The target is a DUF309 domain-containing protein from Nautiliaceae, possibly one domain of the full protein: MNEFEKYKQYIINGQYFEAHEVLEEVWQELRKTDDEIQWAYKGLINAAVAMELKKRKRKEEVYKMVWGNFEKYRKFYELSEEIKKTAEFAEKYKPF

The starting binder is a nanobody (VHH), numbered sequentially along its chain: EVQLVESGGGLVQAGGSLRLSCVASGIDDELYWMAWYRQPPGNERDWVATITPRRTYYADSVKGRFTVSRDNAKNTLYLQMNSLEPEDTATYYCWDEFEQIWGQGTLVTVSS

Predicted complex (target, then binder):
Amino acid sequence: MNEFEKYKQYIINGQYFEAHEVLEEVWQELRKTDDEIQWAYKGLINAAVAMELKKRKRKEEVYKMVWGNFEKYRKFYELSEEIKKTAEFAEKYKPF
Amino acid sequence: EVQLVESGGGLVQAGGSLRLSCVASGIDDELYWMAWYRQPPGNERDWVATITPRRTYYADSVKGRFTVSRDNAKNTLYLQMNSLEPEDTATYYCWDEFEQIWGQGTLVTVSS
């Protein structure tokens, strides 16, 4: 199961912290490069973080801000069909 | 509310060593996804190192010289800096990747 399938499965299970970890591990290597796909990963990570922050009952303005970072990277979700579908999936879990 | 406070900065000669600390307060039991960044005078904030539950990551410029670690019992993140160079001069910040908060920074000056 690839990292996007794991990410989605963790989100379905309400394990948003684990969802961000799966992509974060890949992103830490990608950030060392000039590959713009890193920003798609960062966006999806922020979506999962926003979901978990709400689950942990952080203030609404905090997780709204983090979700805004997911939206900031929207143009990068078109870099692959798999990423695009993953971002569409994550949108269904918007925490407000 | 989570807060991060860095300390341990100062003046050190090239080739020397320094250990920075970042103490977290208002947080859960553990620091899971933490990073160090640095901002050289007049420049942008650059990533230095990340520590996760499983491993550590380093920018190429510090790999082999810097070591990030943590003590969860003390809610403290560390950065051990060895073989310091004048190019390491910067304000060093800790960053909580999950809570998305910055510390206030601690200044490191490396003289030749």
């Amino acid at each position: 199961m690839n990292e996007f399938e794991k990410y989605k499965q963790y989100i379905i299970n309400g394990q948003y912290f684990e969802a961000h970890e799966v992509l974060e591990e890949v992103w830490q290597e990608l950030r060392k490069t000039d590959d713009e796909i890193q920003w798609a990963y960062k966006g999806l990570i922020n979506a999962a973080v926003a979901m978990e922050l709400k689950k942990r009952k952080r203030k609404e303005e905090v997780y709204k801000m983090v979700w805004g970072n997911f939206e900031k990277y929207r143009k990068f979700y078109e870099l692959s069909e798999e990423i695009k579908k993953t971002a569409e999936f994550a949108e269904k879990y918007k925490p407000f | 509310e989570v807060q991060l406070v860095e300390s341990g900065g100062g003046l050190v000669q090239a080739g020397g060593s320094l250990r920075l600390s970042c103490v977290a307060s208002g947080i859960d039991d553990e620091l899971y996804w933490m990073a160090w960044y640095r901002q050289p005078p007049g420049n942008e904030r650059d990533w230095v190192a990340t520590i996760t539950p499983r491993r550590t990551y380093y920018a190429d410029s510090v790999k082999g010289r810097f070591t990030v670690s943590r003590d969860n019992a003390k809610n403290t993140l560390y950065l051990q800096m060895n073989s310091l160079e004048p190019e390491d001069t910067a304000t060093y910040y800790c960053w909580d990747e999950f809570e998305q908060i910055w510390g206030q920074g601690t200044l490191v000056t490396v003289s030749s």

All structures and effects on binding described here were computed by a prediction model, and none was measured.

## Variant 1: D28E and W33I

Due to D28E and W33I, both in the binder's CDR1, the predicted interaction was undermined. W33 had lain against target H20, E21, E24 and E25, with a hydrogen bond to E21. The smaller isoleucine reached only E24. Binder E28 formed a new salt bridge with target R58, while binder K63 came near the like-charged target K32. The lost tryptophan surface may have outweighed the new bridge, although the mutations were not separated. The starting design remained the reference.

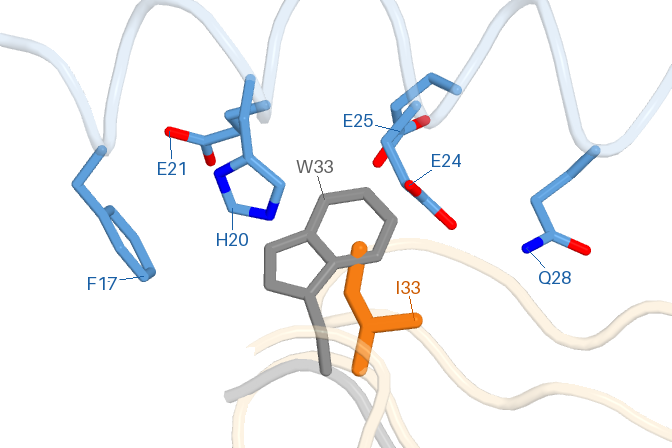
W33I near target H20, E21, E24 and E25, with the old side chain gray, the new one orange and target residues blue. Dashes in these pictures mark polar contacts in a single prediction; the text goes by what most predictions agree on, which may be fewer bonds.

## Variant 2: E99N

Looking at E99N in CDR3, the computed binding verdict was unfavorable. The glutamate had formed a salt bridge with R58, in a loop of the target. Asparagine kept only a hydrogen bond to that arginine, probably a weaker version of the same polar contact. A new hydrogen bond from binder W33 to target E24 did not make up the difference, and the mutation was set aside.

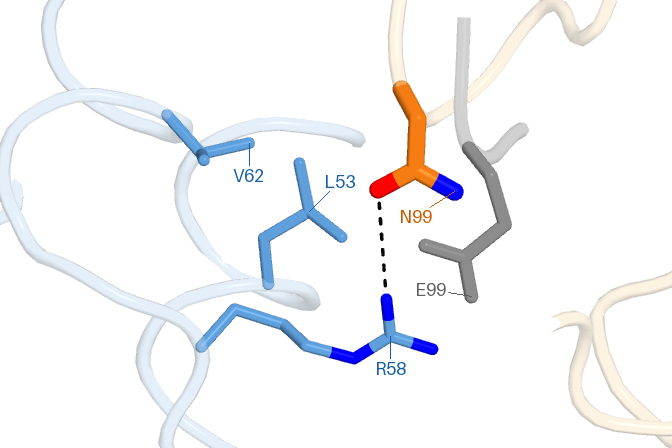
E99N with target L53, R58 and V62.

## Variant 3: E30D and L31I

E30D and L31I in CDR1 were predicted to impair binding. Position 30 had no stable contact with either acid. At position 31, isoleucine settled against target F17 and R56, where leucine had made no lasting contact. The contacts therefore did not explain the decline, a reminder that touching more of the target need not improve a design. The reference was unchanged.

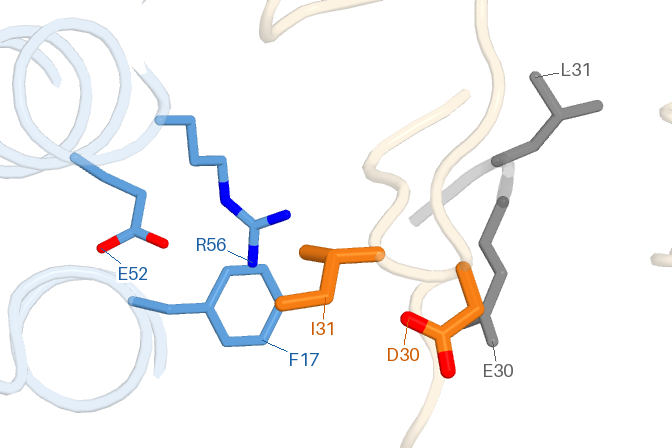
L31I and E30D near target F17, E52 and R56, with the old binder laid onto the new pose.

## Variant 4: Y57L

From what the model said, Y57L in CDR2 likely diminished binding greatly. The tyrosine had rested on Q28 and E29 of a target helix, and with leucine the model could not place the binder reliably. Because this was a lone mutation, it marked Y57 as important. Tyrosine offers a flat ring and a hydroxyl, which plausibly suited this polar surface better than a branched hydrocarbon. Y57 stayed.

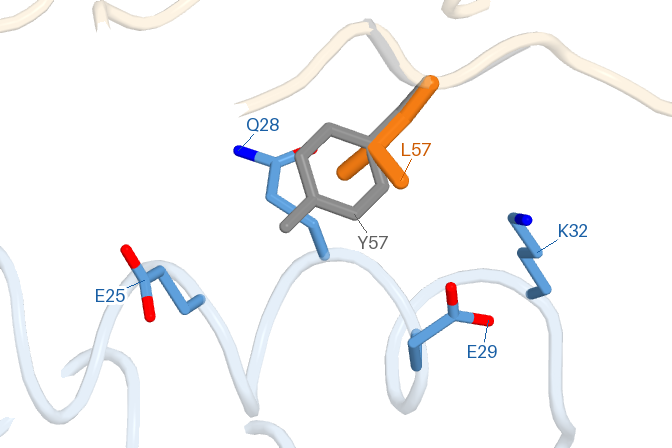
Y57L near target E25, Q28, E29 and K32, with the variant laid onto the earlier design's pose.

## Variant 5: F98L and Q100V

Due to F98L and Q100V in CDR3, the modelled interaction was severely undermined, leaving no trustworthy pose. F98 had nestled among target F17, H20, V49, E52, L53 and R56. Q100 had hydrogen-bonded to target N46 and touched V66. Leucine may have filled the phenylalanine's largely hydrophobic site poorly, and valine has no side-chain hydrogen bond to offer. Either loss could have mattered, and neither mutation was kept.

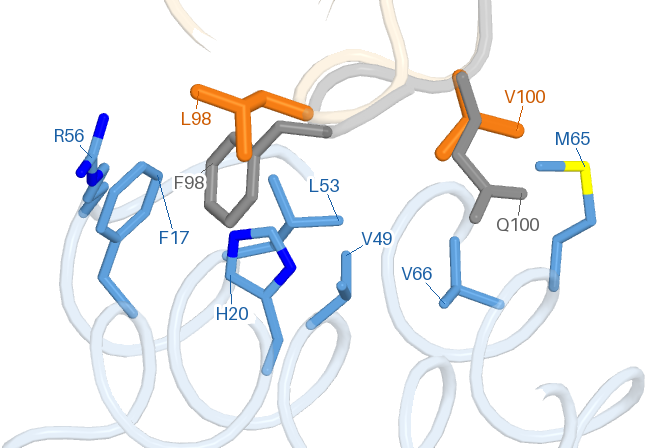
F98L and Q100V near target F17, H20, V49, L53 and V66, with the variant laid onto the earlier design's pose.

## Variant 6: L31Y and E99N

Looking at L31Y with E99N, the predicted binding verdict was favorable. N99 again replaced the salt bridge to target R58 with a hydrogen bond. Since E99N alone had done worse, the comparison pointed to L31Y as the helpful change. Yet Y31, like the leucine, made no stable target contact. Binder Y57 gained a hydrogen bond to target E25, so the benefit may have been indirect. This variant became the reference.

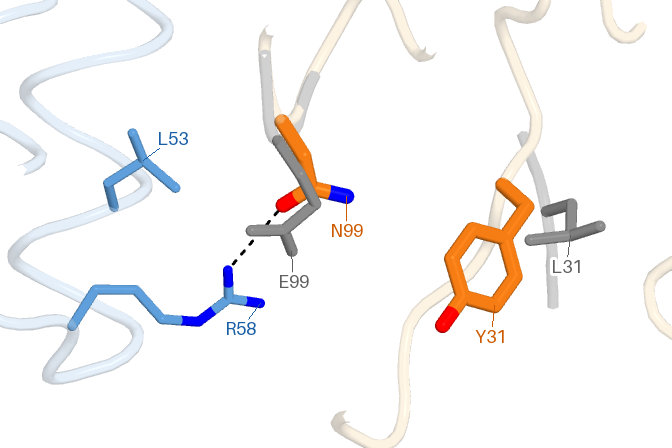
E99N and L31Y, with target L53 and R58.

## Variant 7: E97R

E97R in CDR3 was predicted to improve binding. The glutamate had paired with target K42 but also sat against the like-charged target E24. Arginine turned that apparent repulsion into a salt bridge, hydrogen-bonded to target H20 and leaned on V49.

The pose shifted as well. Binder Y31 now met target F17, and its backbone hydrogen-bonded to R56. Binder W33 left target E21 and E25 and formed a hydrogen bond to E24. Relieving the charge conflict plausibly allowed this better seating. E97R was carried into the reference.

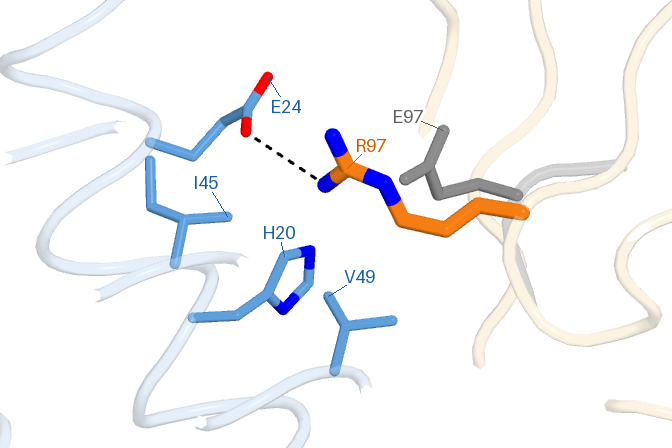
E97R with target H20, E24, I45 and V49, with the old binder laid onto the new pose.

## Variant 8: Y31P and F98S

According to the model, Y31P with F98S likely diminished binding sharply, and no reliable complex emerged. Y31 had contacted target F17 and R56, while F98 had occupied the site around target F17, H20 and V49, with a backbone hydrogen bond to R58. Proline restricts a loop's backbone, and small, polar serine would leave the phenylalanine's site mostly empty. Both were plausible causes, and the reference stood.

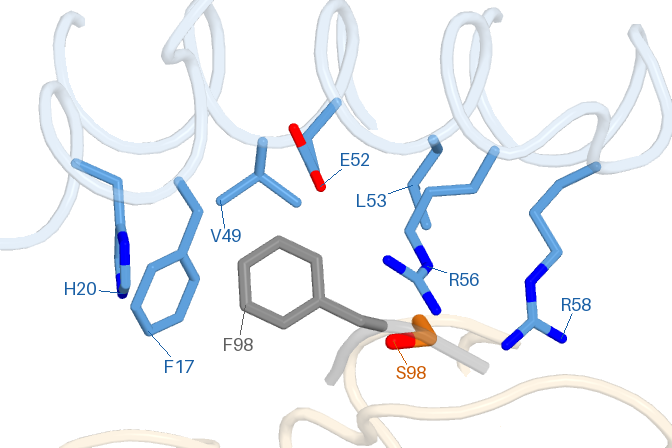
F98S with target F17, H20, V49, E52, L53, R56 and R58.

## Variant 9: Y58N and F98S

Due to Y58N and F98S, the computed interaction was badly undermined, again without a dependable pose. Binder Y58, in CDR2, had only grazed target K32, so it had little direct contact to lose. That made the missing F98 ring the stronger suspect, although an effect of Y58N on the binder's own structure could not be excluded. Both were discarded.

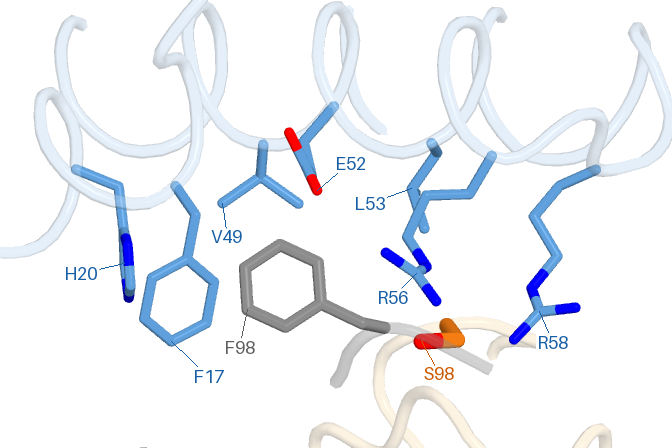
F98S among target F17, H20, V49, E52, L53, R56 and R58.

## Variant 10: M34Q and N99W

Looking at M34Q and N99W, the modelled binding verdict was favorable. Position 34, in CDR1, made no stable target contact before or after. At position 99, tryptophan lay against target R58 in place of the asparagine's hydrogen bond, while binder W33 lost touch with target H20. An indole ring can pair well with arginine through stacking and cation–π attraction. That was a reasonable explanation, but neither mutation was tried alone. Both entered the reference.

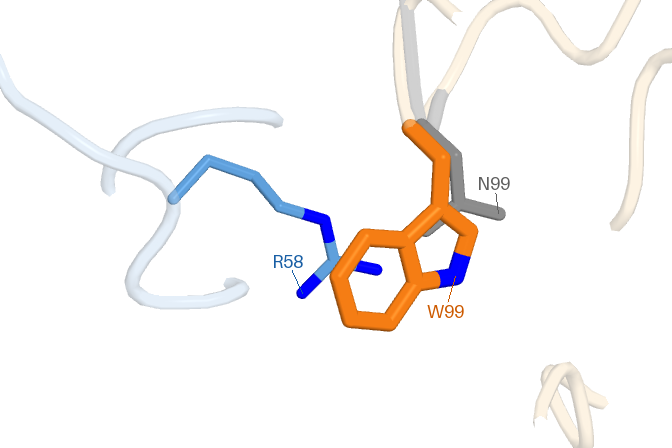
N99W with target R58.

## Variant 11: W33E and W99Y

W33E and W99Y were expected to impair binding substantially. Y99 still lay against target R58. The more visible change was at position 33, where a tryptophan that had touched and hydrogen-bonded to target E24 became a glutamate, placing two negative charges together. E33 hydrogen-bonded to target H20, while binder R97 lost its hold on that histidine, and binder D29 lost its salt bridge to target R58. The charge conflict may have unsettled these neighbors. The reference was retained.

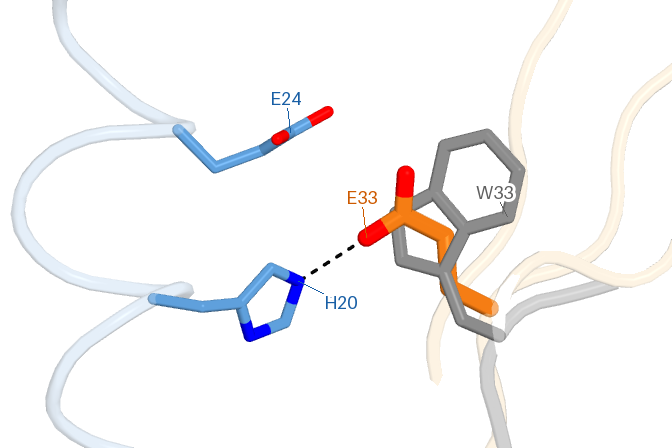
W33E with target H20 and E24.

## Variant 12: D29F and F98L

From what the model said, D29F with F98L likely diminished binding greatly, and the binder could not be positioned with confidence. D29, in CDR1, had formed salt bridges with target R56 and R58, which phenylalanine cannot make. Leucine meanwhile took the ring away from the site lined by target F17, V49 and L53. With two apparent anchors altered together, the blame could not be divided. Neither mutation was adopted.

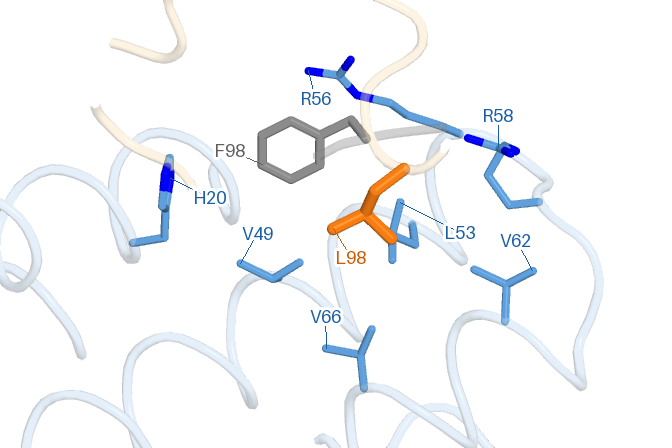
F98L with target H20, V49, L53, R56, R58, V62 and V66.

## Variant 13: Y32L and R55T

Due to Y32L and R55T, the predicted interaction was strongly undermined. Binder Y32 had only brushed target F17, whereas R55, in CDR2, had formed a salt bridge with target E25. Neither replacement held a stable contact. The hydrogen bonds from binder Y31 to target R56 and from binder W33 to target E24 also disappeared. Short, neutral threonine may have released a useful tether to the acidic helix, though Y32L could have contributed. The reference did not change.

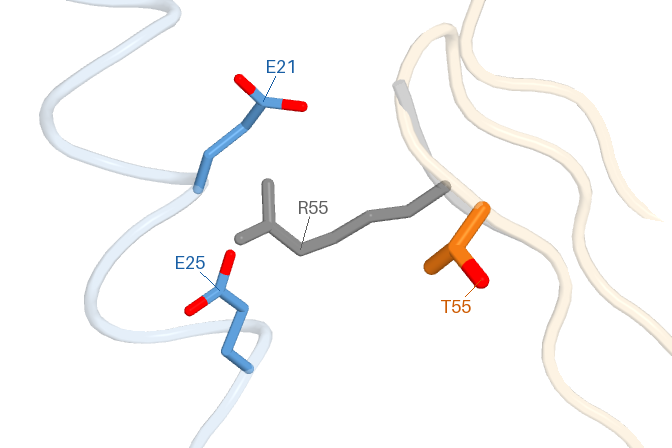
R55T with target E21 and E25.

## Variant 14: W33H and Y57F

Looking at W33H and Y57F, the computed binding verdict was very unfavorable. Histidine still touched target E24 but hydrogen-bonded to H20 instead, and binder R97 lost its contacts with H20, much as with W33E. F57, lacking the hydroxyl, lay on target E25 and Q28 rather than E24 and Q28. Keeping a ring at both positions was not enough, suggesting that ring size or hydrogen-bonding groups mattered at one or both. W33 and Y57 were retained.

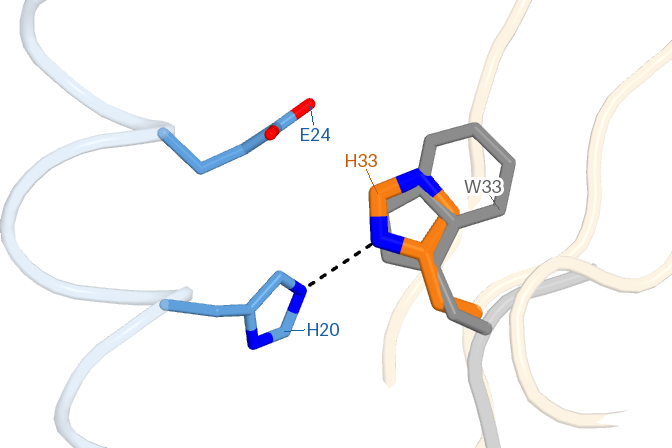
W33H with target H20 and E24.

## Variant 15: D29Y

D29Y was predicted to impair binding severely. The aspartate's salt bridges to target R56 and R58 vanished, and tyrosine found no stable contact in return. This lone mutation showed that D29 mattered in the model, most likely because its compact carboxylate sat well between the arginines. It also meant that losing D29 might have sufficed to explain variant 12. The aspartate stayed.

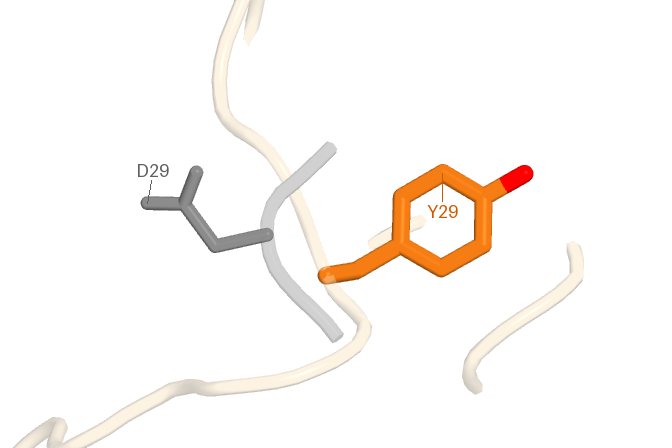
D29Y, with the old binder laid onto the new pose and no target residue close enough to be drawn.

## Variant 16: Y31D and R97M

According to the model, Y31D with R97M likely had no appreciable effect on binding. D31 preserved the contact with target F17 and the backbone hydrogen bond to R56, despite nearing the like-charged E18. M97 still touched target V49 but gave up H20 and the salt bridge to E24.

Unless the mutations offset each other, that bridge was dispensable. The earlier gain from E97R may thus have come mainly from removing an acid beside target E24. With no clear advantage here, the reference stood.

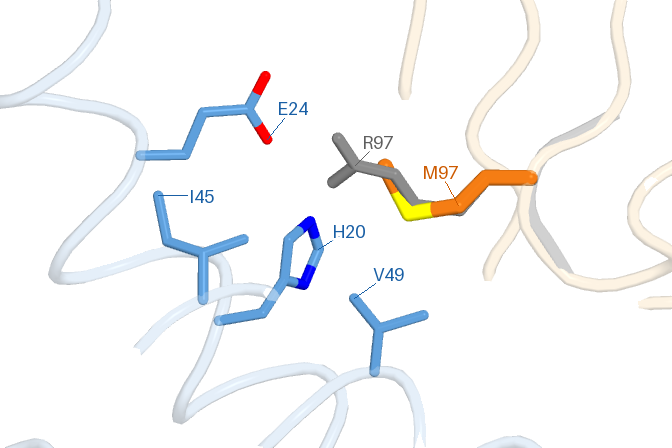
R97M with target H20, E24, I45 and V49.

## Variant 17: D29E and Y57I

Due to D29E and Y57I, the modelled interaction was heavily undermined. The longer E29 maintained the salt bridges to target R56 and R58. I57 touched target Q28 but no longer E24, and binder W33 lost its hydrogen bond to E24. Given the result with Y57L, losing the tyrosine was the likelier cause, although glutamate's extra length might also have strained CDR1. Neither mutation was kept.

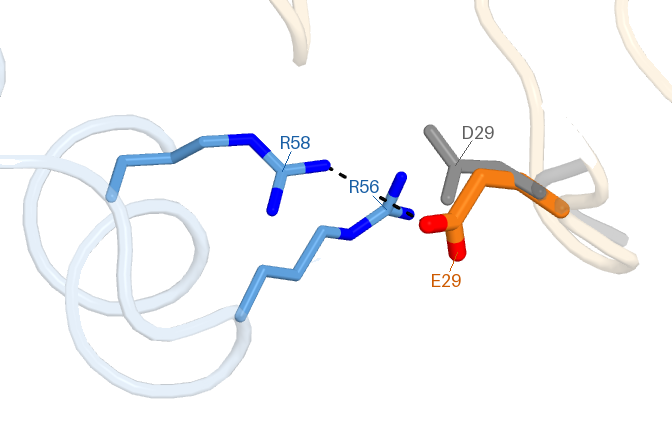
D29E with target R56 and R58.

## Variant 18: R97Y and F98M

Looking at R97Y and F98M, the predicted binding verdict was strongly unfavorable, with no credible pose. R97 had engaged target H20, E24 and V49, beside the site filled by F98. A rigid tyrosine may not have fitted where flexible side chains had, and methionine, though hydrophobic, lacks phenylalanine's flat face. The variant was set aside.

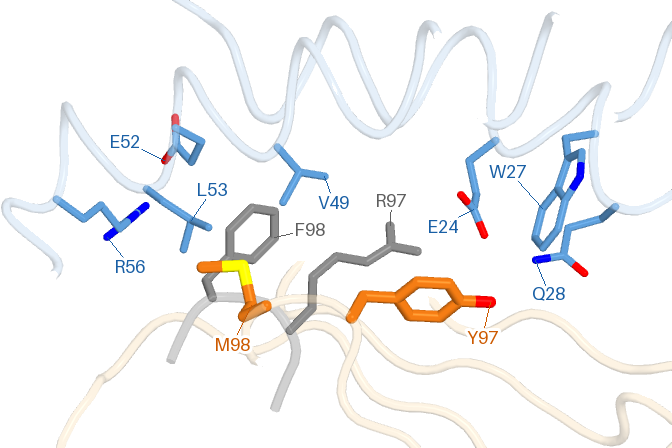
F98M and R97Y with target E24, W27, Q28, V49, E52, L53 and R56.

## What the predictions favor

The best design was variant 10, which differed from the start by L31Y, M34Q, E97R and E99W. It had a confidently modelled interface and was predicted to bind far better than the starting nanobody.

Its sequence was: EVQLVESGGGLVQAGGSLRLSCVASGIDDEYYWQAWYRQPPGNERDWVATITPRRTYYADSVKGRFTVSRDNAKNTLYLQMNSLEPEDTATYYCWDRFWQIWGQGTLVTVSS

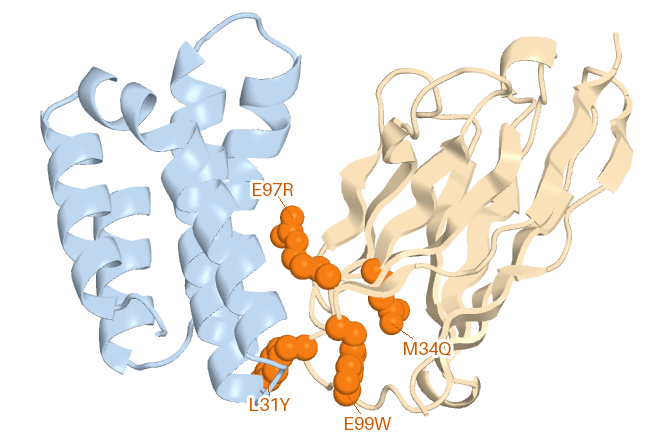
The final complex, with the target pale blue, the binder pale orange and side chains that differ from the start as orange spheres.

The predictions favored phenylalanine at binder position 98, in the site formed by target F17, H20, V49, L53 and their neighbors. Every variant that replaced it lost a reliable pose, although each carried a second mutation. Single mutations supported tyrosine at 57, against target E24 and Q28, and aspartate at 29, paired with target R56 and R58.

Along the target's acidic helix, the favored binder residues were tryptophan at 33, arginine at 55 and a long, nonacidic side chain at 97, either arginine or apparently methionine. Tryptophan at 99, against target R58, and tyrosine at 31 each arrived in a variant predicted to bind better, though position 31 also seemed to tolerate aspartate.

The changes to avoid, on these predictions, were acids at 33 or 97 beside target E24, aliphatic replacements for Y57 or F98, smaller side chains at 33, and loss of the negative charge at 29.